A minibinder against a putative pre-16S rRNA nuclease

The starting design was an 85-residue minibinder that sat with its second and third helices against a mostly helical patch of its target, a putative pre-16S rRNA nuclease from a Poribacteria bacterium. All structures and outcomes described here were computed, and none was measured.

Target sequence: MAILLGLDVGDIRIGVALSDELGVAAHPLCTLTRKNRKVDLIAIADLVSIHKVERVIIGLPISLDGSIGTQAEKVQKFAQRLENVIDIPIEFQDERFTTAEAEDILQELNKDTKEQKELIDEVSAVIILTDYLNQDRETTTAASTNNT

Starting design: SKEERKKEKRKAIEYYKEIEKNIDNFSDEDKLKTGKEGLEFLVNFDDDDDEDDDDDDEDEEDEELDNKMLGLAYNFYRIYKSALQ

Helix 3 supplied most of the interface. Its L70 lay against target K38, L41 and V85, its Y74 against target I42 and A45, and its Y77 against target I42 and D46. Around them, binder N67 hydrogen-bonded to target N84, while binder E63 and K81 formed salt bridges with target K77 and D46, respectively. From helix 2, binder V43 reached target N36, K38 and V39.

With G71V in place, the binder was predicted to bind better. The glycine, in helix 3, had only grazed target V85, and valine lightly touched target N84 as well, while binder Y74 lost a hydrogen bond to the backbone of target A45. Valine may have filled a little space or made the helix less flexible. This variant became the working design.

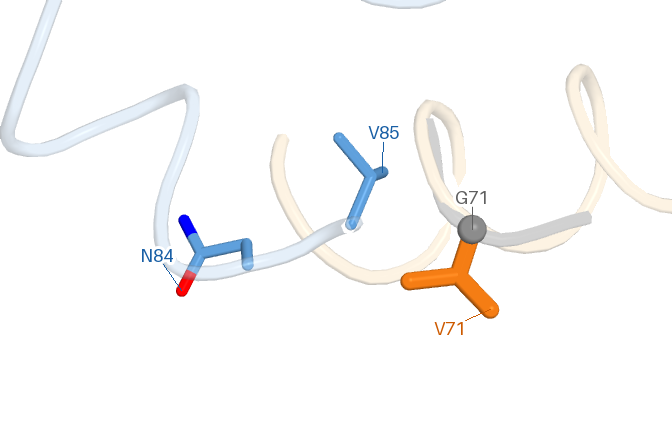
G71V, with the old side chain in gray, the new one in orange and target N84 and V85 in blue. Throughout, dashed lines are the polar contacts of just the one model drawn; only those that persist from model to model count as bonds in the text.

The variant combining V43E and V71T was judged far worse in predicted binding and was dropped. Glutamate kept contact with target V39 but lost the packing against target K38 and the backbone hydrogen bond to target N36. Threonine no longer reached target V85. Both edits put polar groups near greasy surface, and either could have been responsible.

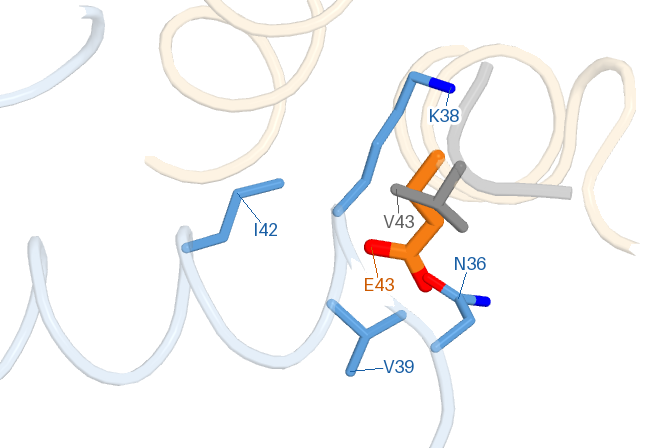
V43E beside target N36, K38, V39 and I42.

For D47Y, the prediction was little difference. This binder loop position went from brushing target N36 to resting against it, and binder Y74 regained its bond to target A45. The added contacts brought no clear benefit, so the aspartate stayed.

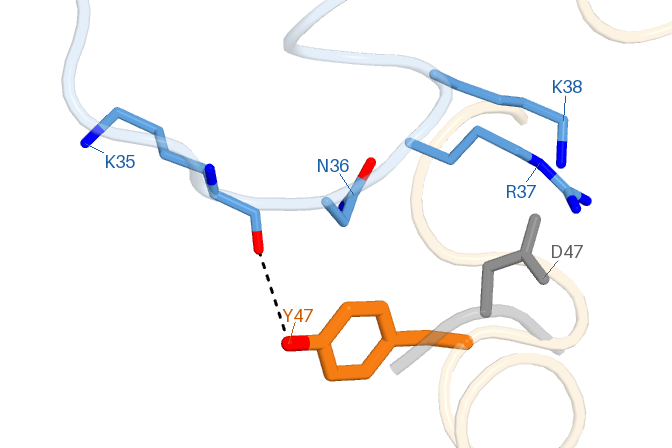
D47Y with target K35, N36, R37 and K38.

K81S left the expected binding about as strong as before. Serine gave up the salt bridge from helix 3 to target D46 and found no lasting contact, which suggested that the bridge contributed little, as is common for exposed charge pairs. The edit was not kept.

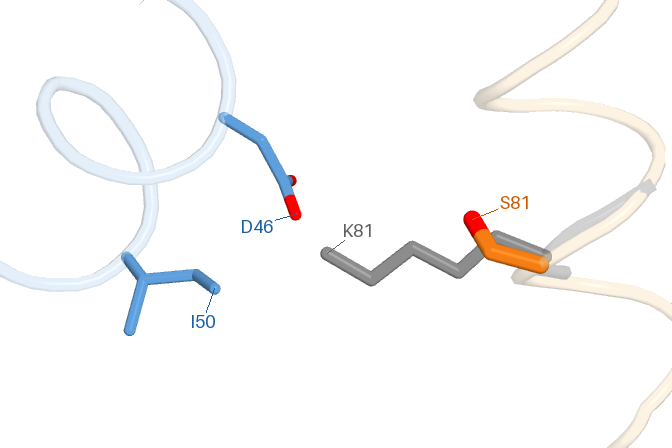
K81S with target D46 and I50.

Versus the working design, L70Q with Y77R was predicted to bind far worse and was discarded. The variant could not be placed reliably on the target, so its contacts were unknown. Leucine had occupied a hydrophobic patch, and tyrosine had covered target I42 while hydrogen-bonding to target D46. More polar replacements probably suited this surface poorly, though their effects could not be separated.

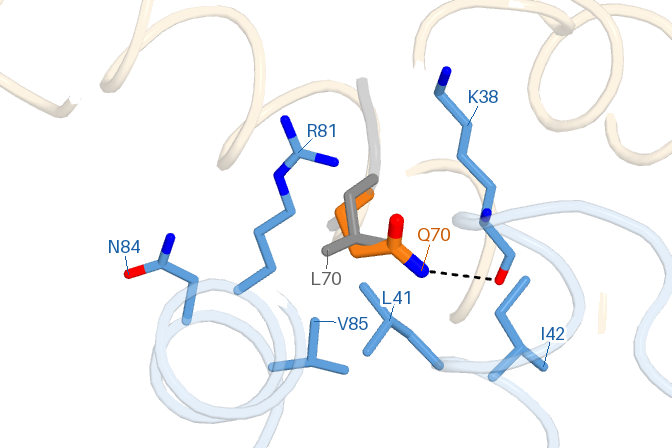
L70Q among target K38, L41, I42 and V85.

With M69D in helix 3, the modelled binding was far worse. Methionine had hardly met target K38, whereas aspartate packed against it and formed a salt bridge. Binder L42 also gained a backbone hydrogen bond to that lysine, and binder Y74 recovered its bond to target A45. These gains did not explain the result, and methionine was retained.

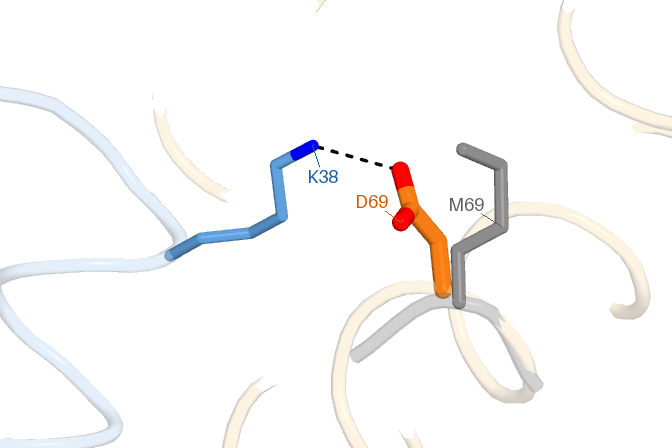
M69D next to target K38.

The variant carrying T43 and D67, through the edits V43T and N67D, was judged better in predicted binding. Threonine, close to valine in shape, preserved the backbone bond to target N36 and the packing against target K38 and V39. Aspartate still lay against target N84 and hydrogen-bonded to it. Its charge may have suited this lysine- and arginine-rich site, but neither edit was tested alone. Both entered the working design.

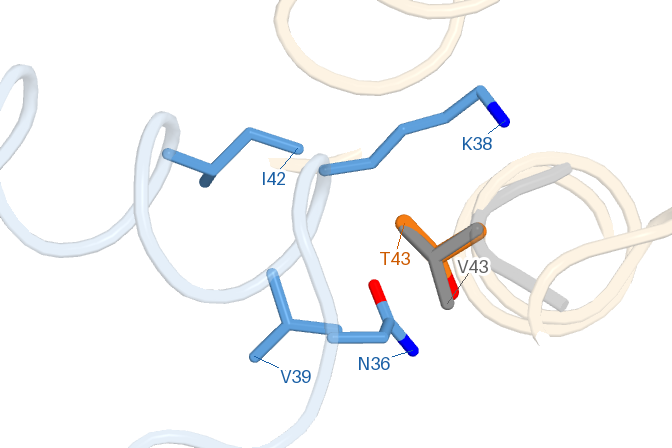
V43T beside target N36, K38, V39 and I42.

For T43E with K81Y, the prediction was far worse binding, and neither was kept. No dependable bound arrangement emerged to show what became of threonine's contacts or lysine's bridge to target D46. Since that bridge had been dispensable before, suspicion fell on the glutamate, although the bulky tyrosine could have contributed.

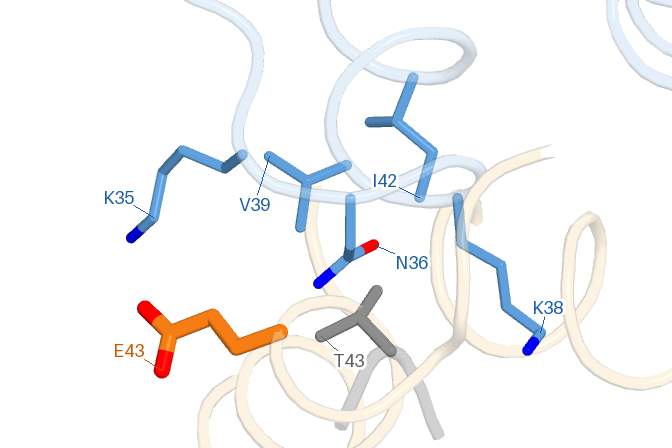
T43E, overlaid on the earlier design's pose, with target N36, K38 and V39.

L39Y made the design a stronger predicted binder and was carried forward. From helix 2, leucine had scarcely reached target I42, while tyrosine packed against it. Covering that hydrophobic side chain with a larger ring plausibly accounted for the gain, which came even though binder K81 lost its bridge to target D46.

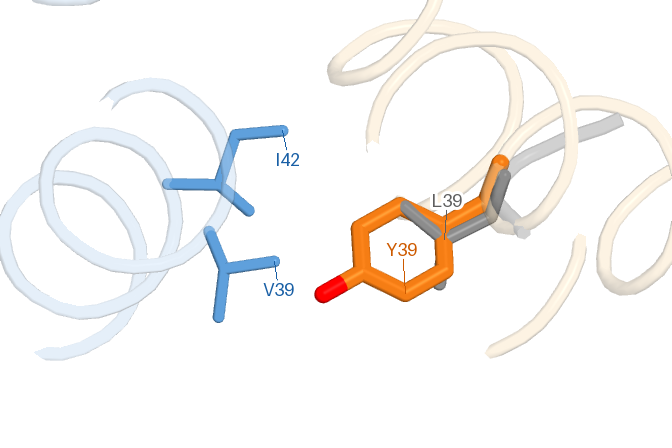
L39Y with target V39 and I42.

Against this new working design, T43I with D67L was computed to bind far worse and was set aside. Isoleucine still touched target K38 and V39, and leucine lay against target R81 and N84, but the hydrogen bonds to target N36 and N84 both disappeared. Extra hydrophobic bulk apparently could not replace them, though either edit might have dominated.

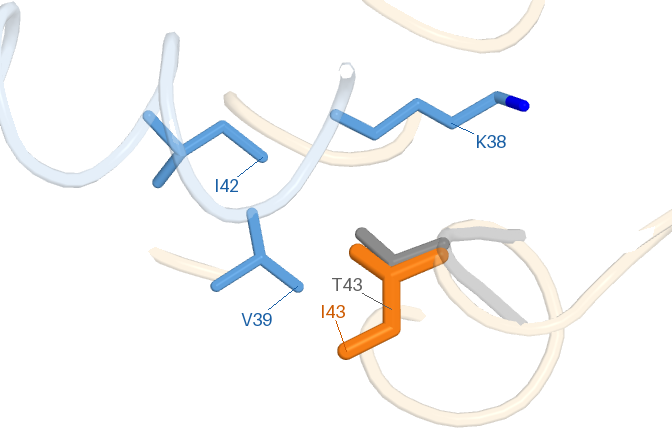
T43I beside target K38, V39 and I42.

With Y39F and L70M in place, the binder was expected to bind far worse, so both were rejected. Phenylalanine kept the ring contact with target I42. Methionine held on to target K38, L41 and V85 but traded target I42, which leucine by now also touched, for target R81. A poorer fit of the flexible methionine seemed likely, although the missing tyrosine hydroxyl may also have mattered.

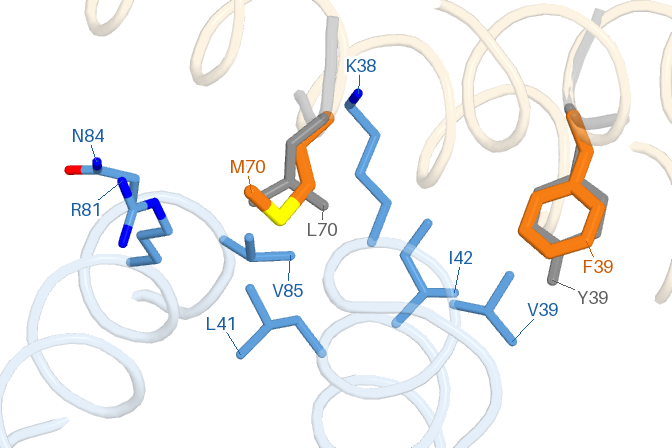
L70M and Y39F with target K38, V39, L41, I42, R81 and V85.

The variant pairing L42D with L70R was judged far worse in predicted binding and was dropped. It had no trustworthy placement on the target. Binder L42 had only skimmed target K38, whereas binder L70 had been central to the hydrophobic contact, so a charge at the latter position was the likelier cause.

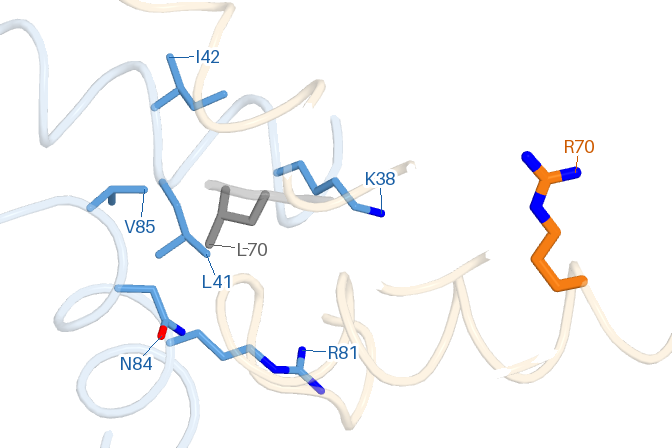
L70R, overlaid on the earlier design's pose, with target K38, L41, I42 and V85.

For D66E, the computed outcome was essentially unchanged. The longer side chain turned faint contacts from helix 3 into salt bridges with target R37 and K38. The cost of ordering flexible side chains and stripping away water may have offset the attraction. The working design kept aspartate.

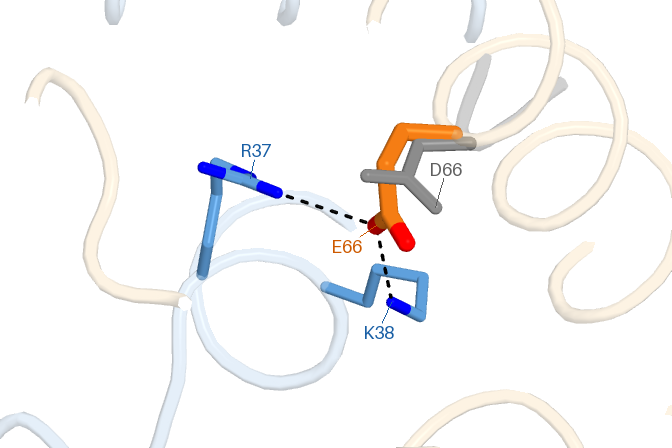
D66E with target R37 and K38.

D55G left an about equally good predicted binder and was not adopted. The loop aspartate had made only glancing contact with target R81, and glycine made none that persisted, so there was probably little to lose.

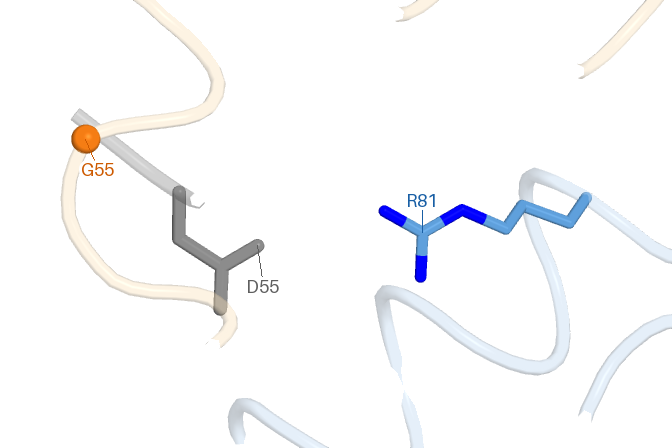
D55G near target R81.

Versus the working design, L70A with Y77W was predicted to bind worse and was not kept. Tryptophan preserved tyrosine's packing and its hydrogen bond to target D46, but alanine lost target L41, I42 and V85, retaining only target K38. That loss probably outweighed new contacts from binder D47, D57 and M69 to target N36, K77 and K38, respectively, though the two edits were not separated.

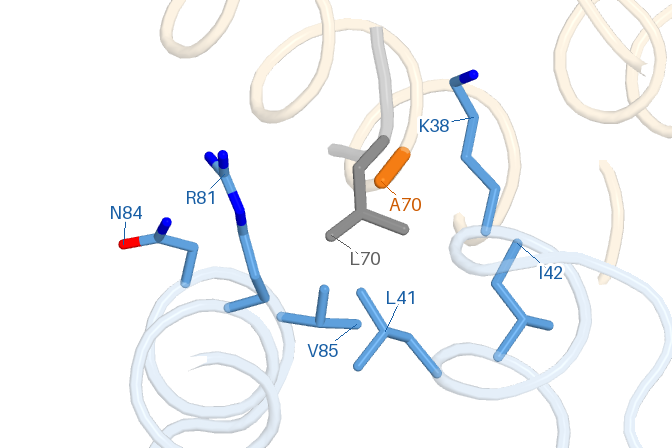
L70A among target K38, L41, I42 and V85.

With Y74L in place, the modelled binding was worse, and tyrosine stayed. Leucine still met target I42 and V85 but no longer target A45. Further away, binder E63 lost its bridge to target K77 and binder D67 its packing against target N84. The broad ring may have helped to seat the whole helix.

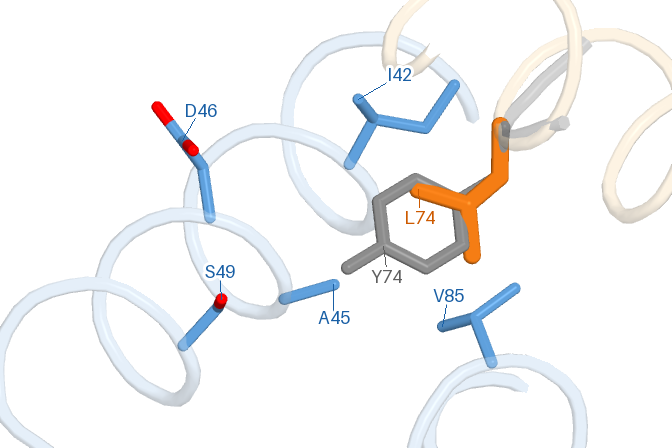
Y74L with target I42, A45 and V85.

The L70F variant was judged far worse in predicted binding and was rejected. Like leucine, phenylalanine touched target K38, L41, I42 and V85, and binder Y74 regained its bond to target A45. However, binder E63 lost its bridge to target K77, and binder D67 lost both its bond and its packing with target N84. The larger ring may have levered that stretch of helix away.

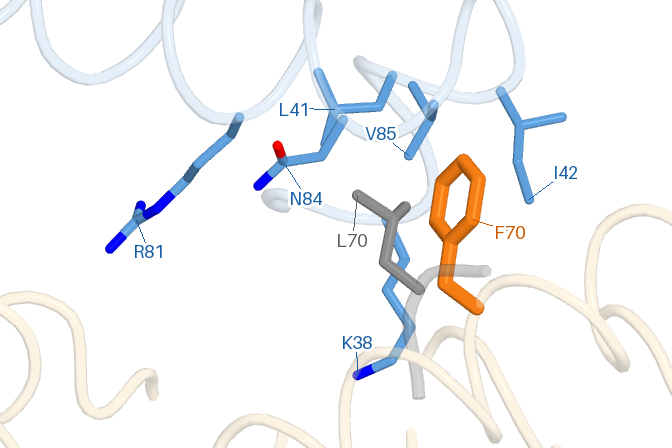
L70F among target K38, L41, I42, N84 and V85.

The best design overall carried L39Y, V43T, N67D and G71V. It was predicted to bind far better than the starting design, with a confidently modelled interface in which binder V71 packed against target N84 and binder D53 formed a salt bridge with target R37.

Final design: SKEERKKEKRKAIEYYKEIEKNIDNFSDEDKLKTGKEGYEFLTNFDDDDDEDDDDDDEDEEDEELDDKMLVLAYNFYRIYKSALQ

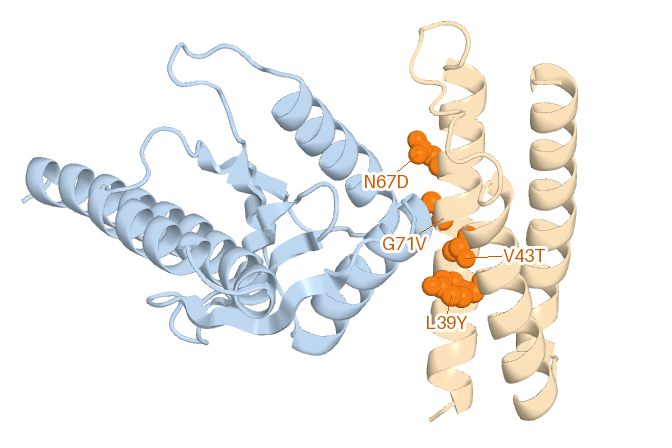
The final complex, with the target in pale blue, the binder in pale orange and side chains that differ from the start as orange spheres.

The predictions favored a binder that closely covered the hydrophobic surface of target L41, I42, A45 and V85. That meant leucine at binder position 70, aromatic rings at 39 and 74, a valine at 71, and a ring at 77 able to hydrogen-bond to target D46. At the rim, they favored the pairing of a small branched threonine at binder position 43 with aspartate at 67, preserving the hydrogen bonds to target N36 and N84.

They disfavored every variant that replaced binder L70, whether with a smaller, larger, more flexible or polar residue, although only phenylalanine was tested alone. They also disfavored aspartate at binder position 69, leucine at 74, and the combinations that put glutamate or isoleucine at 43. The loop edits made little difference, and adding salt bridges at the edge of the site brought no predicted gain.